Scientist: The target is a DUF86 domain-containing protein from Paenibacillaceae, with this sequence: MKKIDVNKTLEEIDGEVWDDPGKTTKLIRTCHELRKVPLKDLTADNLRLMIGQKLNLEHLVPLALGILAKDPFVETQFYRGDLLAYVLKNTNEEFWNQHHDLYLELDEVMSVVKQTFEELSPLLNHFNPYQIE

The starting design is a 68-residue minibinder: NKKEELKDFVLDLIDFVENGGHPFDFFEDIEEVEEIVEEAIELMSNKLLIKIGKNALEKYKELVAAQQ

Folding the sequences together gives this model.
């Protein structure tokens, strides 16, 4: 797996400094500014936001997977598991074919989630402590 | 000018889709919205505006389809 220097910004990594968008939405302004933040300083919510726009996936998905390896259900802004959901929704077969080592990391994360639901589902479905008629 | 009007349309579309607006409130048919966004993108040079504008168009199409 290619190592990522987390002391660098996305601008330093891809060698591009994009023009200021001028008067714009908060979403665009935030994405513009986040390209100037060292990768080590990006929060899980920053990653969710950028991945949601399919920006710099080859560098941001590995960072997200590192967080997801510790807690697949991490919540950023919306709900438990939303970071994982954004990774899944904003990537495709081509991306994972080009980054097979990352797919192995994702597969481990997904396996934890799948096992959690397999173990809990029958307990939730049959749990009735009150036996109400 | 036309360029600024087209940019403003794209920014409004981005705000609409990101804030969960109802498609009828933005009221344009999909083909007209797509034509406006494509024309705007040809006149814009900012990569984030272009990228996020295209994403917003795709999200708008998804929202309209979900109302069917």
């Amino acid at each position: 797996m290619k190592k990522i220097d987390v002391n660098k910004t996305l601008e330093e990594i891809d060698g591009e400094v994009w023009d200021d968008p001028g008067k714009t939405t908060k979403l665009i302004r935030t994405c513009h500014e986040l390209r100037k933040v060292p990768l080590k300083d990006l929060t899980a919510d920053n990653l969710r936001l950028m991945i949601g726009q399919k920006l710099n996936l080859e560098h941001l998905v590995p960072l997200a997977l590192g967080i997801l390896a510790k807690d697949p259900f991490v919540e950023t802004q919306f709900y438990r598991g939303d970071l994982l959901a954004y990774v899944l929704k904003n990537t495709n077969e081509e991306f994972w074919n080009q980054h097979h080592d990352l797919y192995l990391e994702l597969d481990e994360v997904m396996s934890v989630v799948k096992q959690t639901f397999e173990e809990l589902s029958p307990l939730l479905n049959h749990f009735n402590p009150y036996q109400i008629e | 000018n036309k360029k600024e009007e087209l940019k403003d349309f794209v920014l409004d579309l981005i705000d609409f889709v990101e804030n969960g607006g109802h498609p009828f409130d933005f009221f344009e048919d999909i083909e007209e919205v797509e034509e406006i966004v494509e024309e705007a993108i040809e006149l814009m040079s900012n990569k984030l505006l272009i990228k996020i504008g295209k994403n917003a168009l795709e999200k708008y199409k998804e929202l309209v389809a979900a109302q069917q």

How does it sit on the target?

Colleague: Every structure and binding effect we discuss is a prediction, and nothing is measured. On the binder's first helix, Lys7 hydrogen-bonds to the target backbone, while Leu11, Ile14, Asp15 and Glu18 line up along target Thr24, Thr25, Leu27 and Ile28. Binder Asn46, in a loop, reaches target Asp19. The third helix sets Leu48, Leu49 and Ile52 against a largely hydrophobic patch that includes target Trp18, Ile28 and Cys31. This design is our first reference.

Scientist: What does N55Q do on the third helix?

Colleague: Binder Asn55 hydrogen-bonds to both the backbone and side chain of target Gln53. The edit is predicted to weaken binding greatly, and the mutant has no reliable placement. Glutamine keeps the amide, but its extra methylene probably carries it out of register.

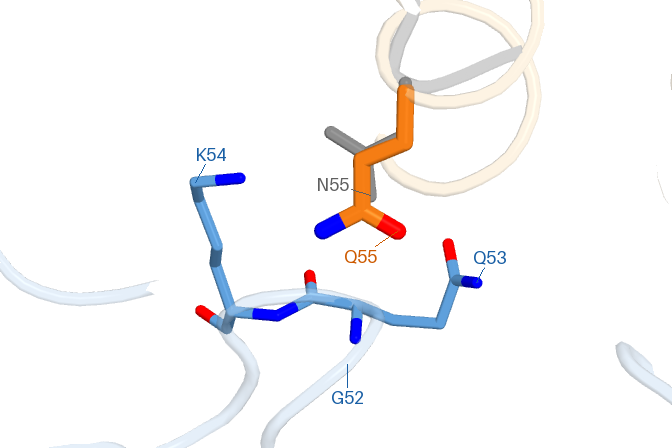
N55Q overlaid on the reference pose, with the old side chain gray, the new one orange, and target Gly52, Gln53 and Lys54 blue. Dashes in these pictures mark polar contacts in a single prediction; a bond that most other predictions lack is treated as absent in the text.

Scientist: And E18K, on the first helix?

Colleague: Binder Glu18 rests against target Leu27. Predicted binding is sharply reduced, and the docking becomes uncertain. Charge reversal may matter, though a contact with leucine doesn't explain why.

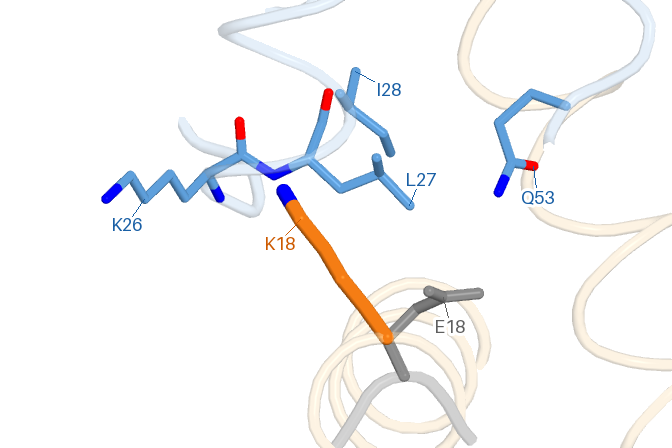
E18K overlaid on the reference pose, near target Lys26, Leu27, Ile28 and Gln53.

Scientist: Suppose E18I, N46G and I52V come together.

Colleague: Binder Glu18 touches target Leu27, and binder Asn46 meets target Asp19 and Pro21. Binder Ile52 nestles among target Leu27, Ile28, Cys31 and Gln53. There is a large predicted loss, with no dependable structure for the complex. Glycine removes the loop's amide side chain and valine fills less space, but no single edit can be blamed.

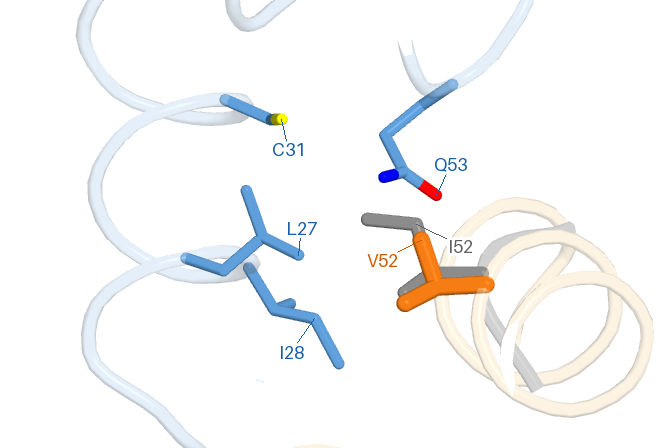
I52V with target Leu27, Ile28, Cys31 and Gln53.

Scientist: What about D12E?

Colleague: Binder Asp12, on the first helix, has no lasting contact with the target. The edit is predicted to be neutral and isn't kept. Glutamate also stays clear, which probably explains the tolerance, although binder Ile14 loses touch with target Thr25.

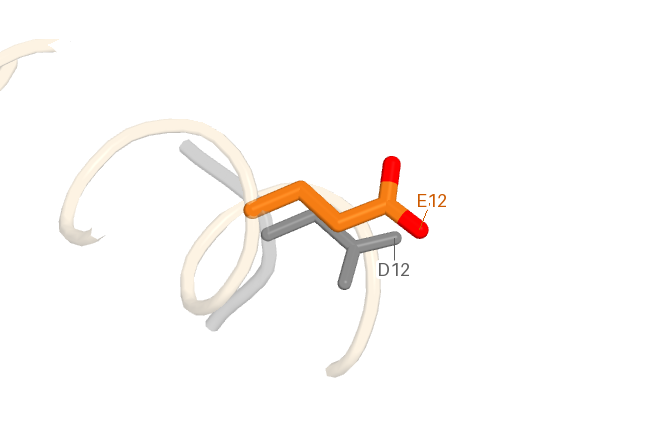
D12E, with no target residue close enough to draw.

Scientist: How does its neighbor fare in L11H?

Colleague: Binder Leu11 lies against target Thr24 and Thr25. Histidine is predicted to impair binding severely, leaving the binder's position unresolved. A polar ring probably fits the threonines' methyl groups less well than leucine does.

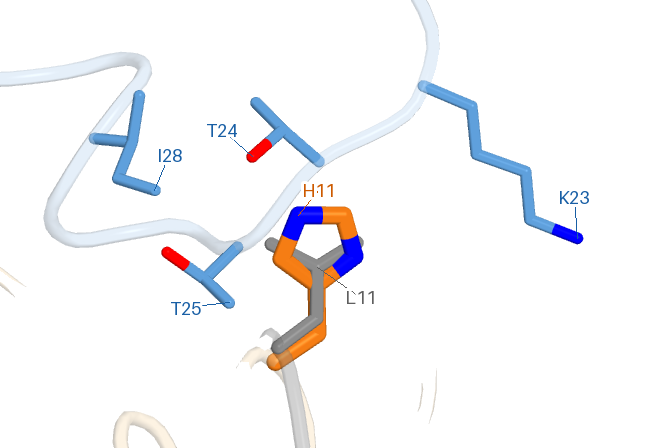
L11H with target Lys23, Thr24, Thr25 and Ile28.

Scientist: And N46D, in the loop?

Colleague: Binder Asn46 hydrogen-bonds to the backbone of target Asp19 and touches target Pro21. The edit is predicted to be strongly deleterious, and no trustworthy arrangement emerges. Aspartate has a similar shape, but likely suffers from losing the hydrogen-bond donor and bringing negative charge near target Asp19 and Asp20.

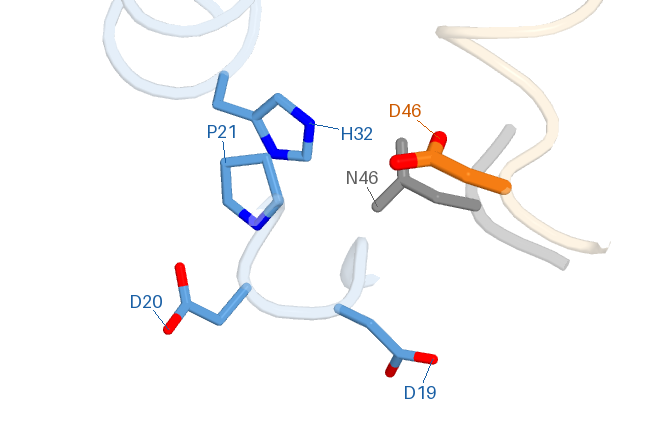
N46D with target Asp19, Asp20, Pro21 and His32.

Scientist: What happens with L11Y, E18P and L48R?

Colleague: Binder Leu11 covers target Thr24 and Thr25, and binder Glu18 meets target Leu27. Binder Leu48 sits among target Trp18, Cys31, His32 and Leu55. Predicted binding is greatly reduced, with no clear docking. Tyrosine's bulk, proline's strain on the helix or arginine's charge in a hydrophobic site could each contribute.

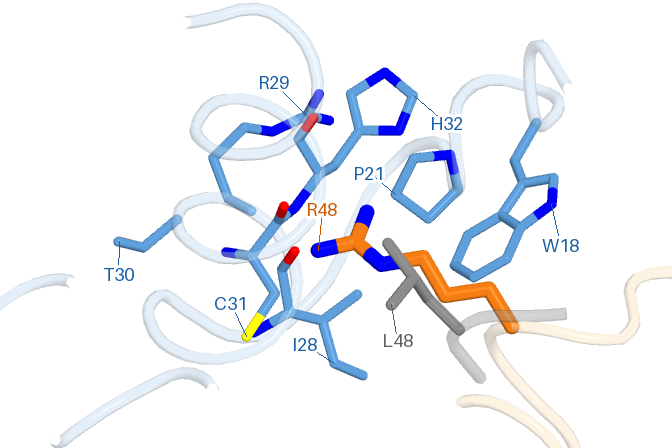
L48R overlaid on the reference pose, among target residues including Trp18, Ile28, Cys31 and His32.

Scientist: What does H22S do?

Colleague: Binder His22 lies in a loop and makes no persistent target contact. Serine is predicted to improve binding, so this mutant becomes the reference. It doesn't engage the target either, so the contacts leave the gain unexplained.

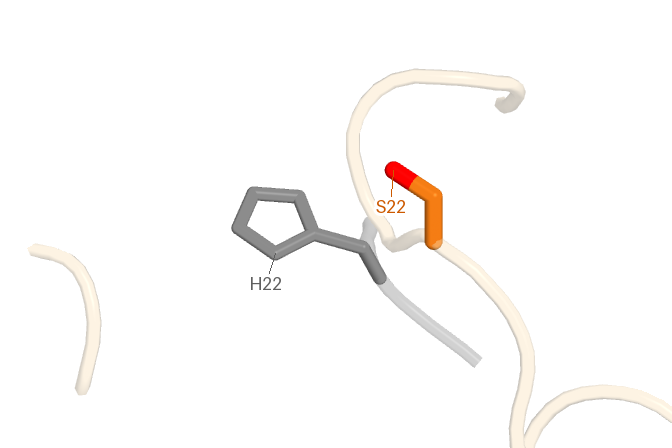
H22S, with no target residue close enough to draw.

Scientist: With Ser22 in place, what about L49E on the third helix?

Colleague: In this reference, binder Leu49 touches target Pro21 and Ile28. The edit brings a large predicted loss, and the binder can't be placed reliably. In this setting, a carboxylate may be a poor substitute for leucine between those nonpolar residues.

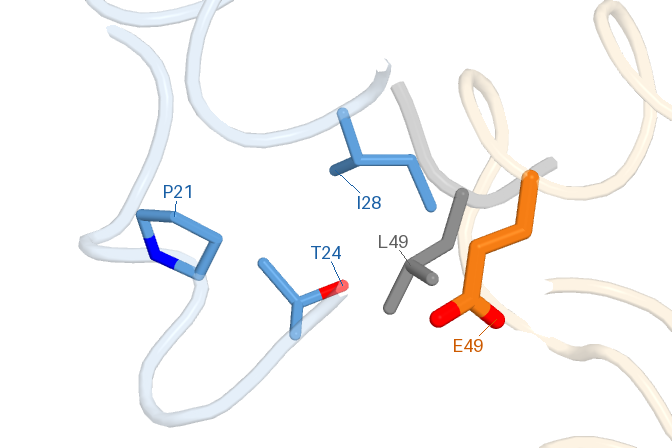
L49E with target Pro21, Thr24 and Ile28.

Scientist: And K7R, K47P and K51I together?

Colleague: Here binder Lys7 hydrogen-bonds to the backbone of target Lys23. Binder Lys47 forms a salt bridge with target Glu16 and leans on target Trp18, while binder Lys51 touches target Lys54. The combination is predicted to strengthen binding, and all three edits enter the reference.

Binder Arg7 bonds to the backbones of both target Pro21 and Lys23. Binder Pro47 keeps the contact with target Trp18 without the salt bridge, and binder Ile51 meets target Leu55. Elsewhere, binder Ile14 gains target Ile28, and binder Glu18 loses a hydrogen bond to target Gln53. Arginine's extra donors, proline's suitability for the start of a helix and isoleucine's hydrophobicity may all help, but their shares can't be separated.

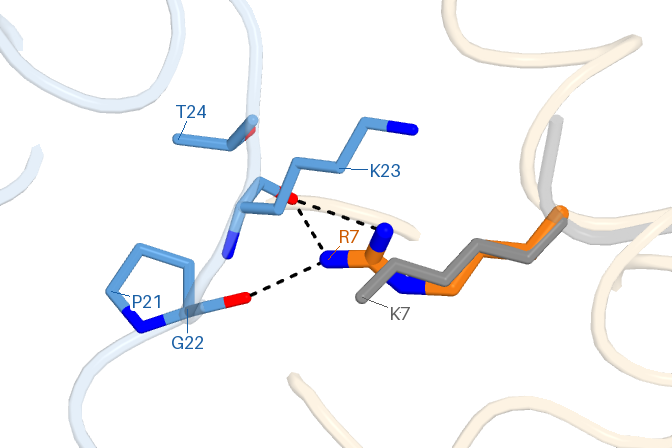
K7R with target Pro21, Gly22, Lys23 and Thr24.

Scientist: What if that proline then changes, in P47W?

Colleague: Binder Pro47 rests on target Trp18. Tryptophan is predicted to weaken binding greatly, and its contacts are uncertain. The large ring may not fit there, or the helix may miss proline's rigidity.

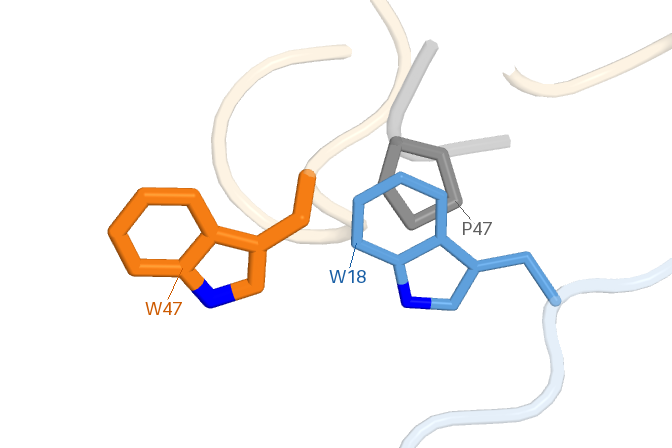
P47W overlaid on the reference pose, beside target Trp18.

Scientist: And next door, L48Y?

Colleague: Binder Leu48 is surrounded by target Trp18, Cys31, His32 and Leu55. Predicted binding is sharply reduced. Tyrosine loses target Leu55, although it adds target Pro21, Ile28 and Arg35 and a hydrogen bond to target His32. More contacts need not mean a better fit, and this site probably suits leucine's size and shape.

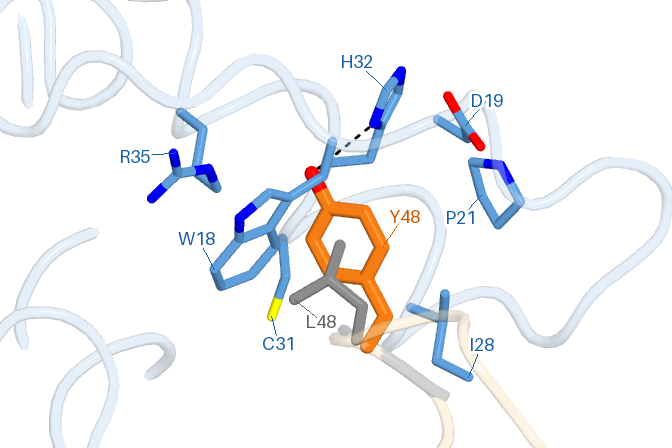
L48Y among target residues including Trp18, Pro21, Ile28, His32 and Arg35.

Scientist: What does L49E do on the present reference?

Colleague: Binder Leu49 now touches only target Ile28. This time the edit is predicted to be beneficial, and it is carried forward. Glutamate keeps that contact, presumably through its methylenes, while binder Asn46 loses touch with target Pro21. The two L49E mutants differ only by K7R, K47P and K51I, so the effect depends on that background. Perhaps the carboxylate now reaches solvent more easily, but the contacts don't settle it.

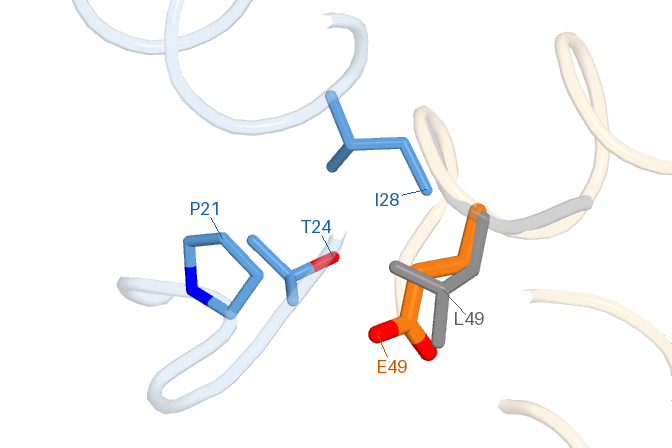
L49E with target Pro21, Thr24 and Ile28.

Scientist: How about I51R?

Colleague: Binder Ile51 lies against target Leu55. Arginine is predicted to impair binding. It only grazes target Gln53, Lys54 and Leu55, while binder Glu49 gains contact with target Pro21 and a hydrogen bond to target Thr24. Those additions apparently don't repay the lost hydrophobic contact.

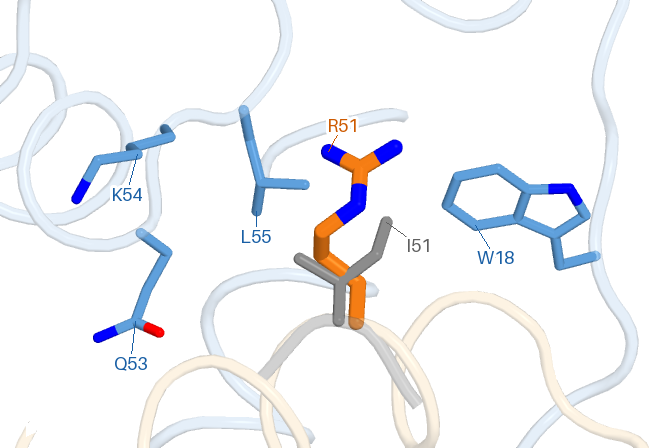
I51R with target Trp18, Gln53, Lys54 and Leu55.

Scientist: What about R7K, I14L and E18D, all on the first helix?

Colleague: Binder Arg7 bonds to the backbones of target Pro21 and Lys23. Binder Ile14 contacts target Thr25, Leu27 and Ile28, and binder Glu18 shares that leucine. Together the edits give a large predicted loss. Binder Lys7 and Leu14 hold no stable contacts and Asp18 merely brushes target Leu27, though binder Asn46 regains target Pro21. Each edit is chemically conservative, yet jointly they seem to loosen this helix's hold.

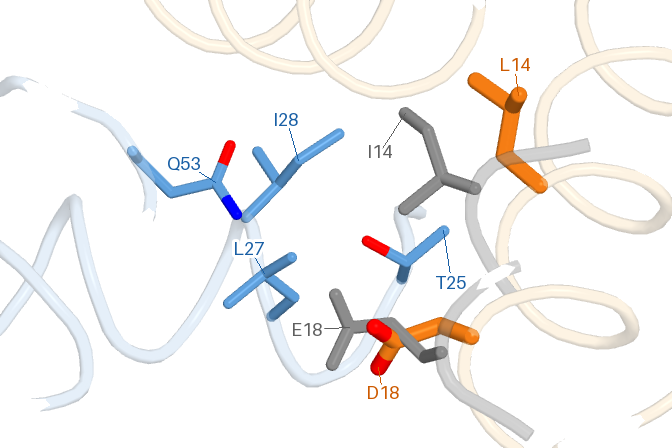
I14L and E18D with target Thr25, Leu27, Ile28 and Gln53.

Scientist: And I14H alone?

Colleague: Binder Ile14 spans target Thr25, Leu27 and Ile28. Histidine is predicted to be strongly deleterious, with no convincing bound position. A flat, polar ring probably matches this mostly aliphatic surface poorly.

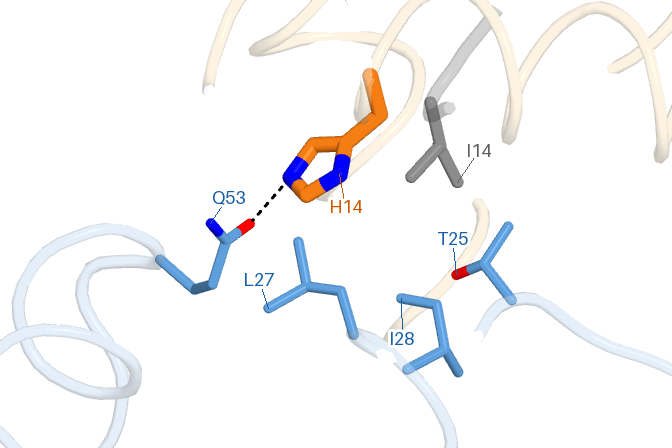
I14H with target Thr25, Leu27, Ile28 and Gln53.

Scientist: What does I52R do on the third helix?

Colleague: Binder Ile52 fits among target Leu27, Ile28, Cys31 and Gln53. Predicted binding is greatly reduced, and the complex is poorly defined. Arginine would likely force a long, charged side chain into the hydrophobic center of the interface.

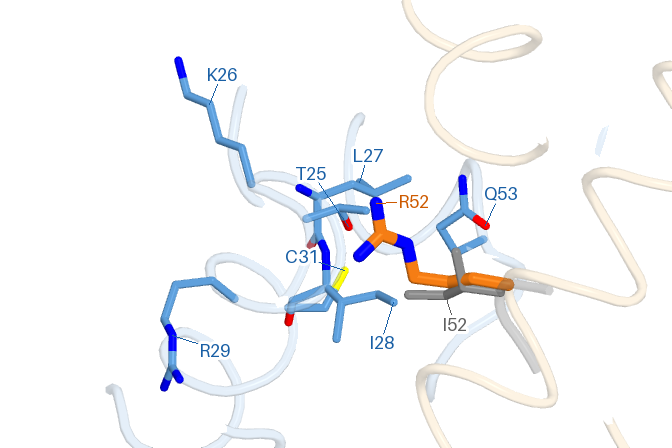
I52R overlaid on the reference pose, among target residues including Leu27, Ile28, Cys31 and Gln53.

Scientist: And E49R?

Colleague: Binder Glu49 touches target Ile28. The edit is predicted to weaken binding. Arginine trades that contact for a hydrogen bond to the backbone of target Pro21. Binder Arg7 loses its backbone bonds and sits near the like charge of target Lys23, which gains a salt bridge with binder Asp8 and contact with binder Leu11. The new arginine may be displacing Arg7 from the target loop.

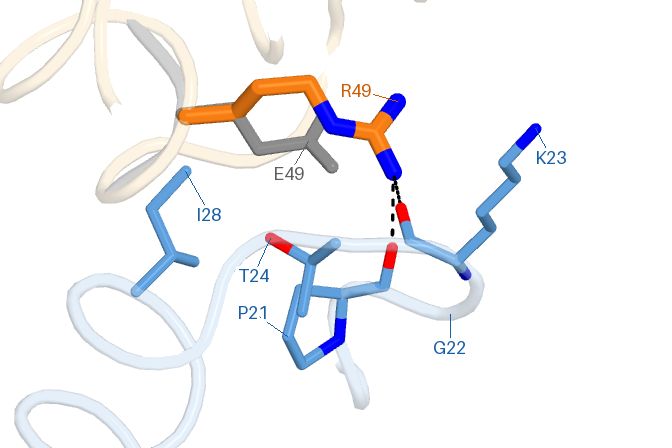
E49R with target Pro21, Gly22, Lys23, Thr24 and Ile28.

Scientist: Which design is best overall?

Colleague: The one carrying K7R, H22S, K47P, L49E and K51I. Its predicted binding is greatly improved over the start, and its interface is modelled with confidence. Its sequence is: NKKEELRDFVLDLIDFVENGGSPFDFFEDIEEVEEIVEEAIELMSNPLEIIIGKNALEKYKELVAAQQ

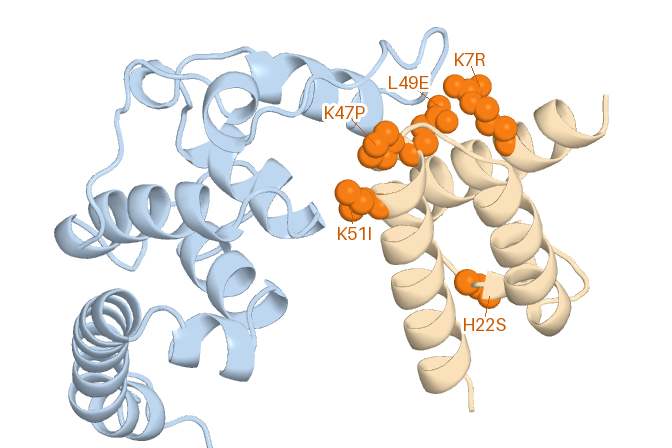
The whole final complex, with the target pale blue, the binder pale orange and the side chains that differ from the start as orange spheres.

Scientist: So what does this target want from a binder?

Colleague: The predictions favor an aliphatic center, with binder Ile14 and Ile52 over target Leu27 and Ile28, binder Leu48 between target Trp18 and Cys31, and binder Ile51 on target Leu55. Binder Leu11 and Asp15 cover target Thr25, and binder Glu18 flanks target Leu27. Around these they favor hydrogen-bond donors of suitable reach: binder Arg7 for the backbone of target Pro21 and Lys23, binder Asn46 for that of target Asp19, and binder Asn55 for target Gln53. They also favor binder Pro47 over tryptophan, Ser22 away from the interface, and Glu49, though only in the background with Arg7, Pro47 and Ile51.

On the binder, they disfavor histidine at 11 or 14, lysine at 18, tyrosine at 48, and arginine at 49, 51 or 52. Even close substitutes for the two asparagines, aspartate at 46 and glutamine at 55, bring large predicted losses.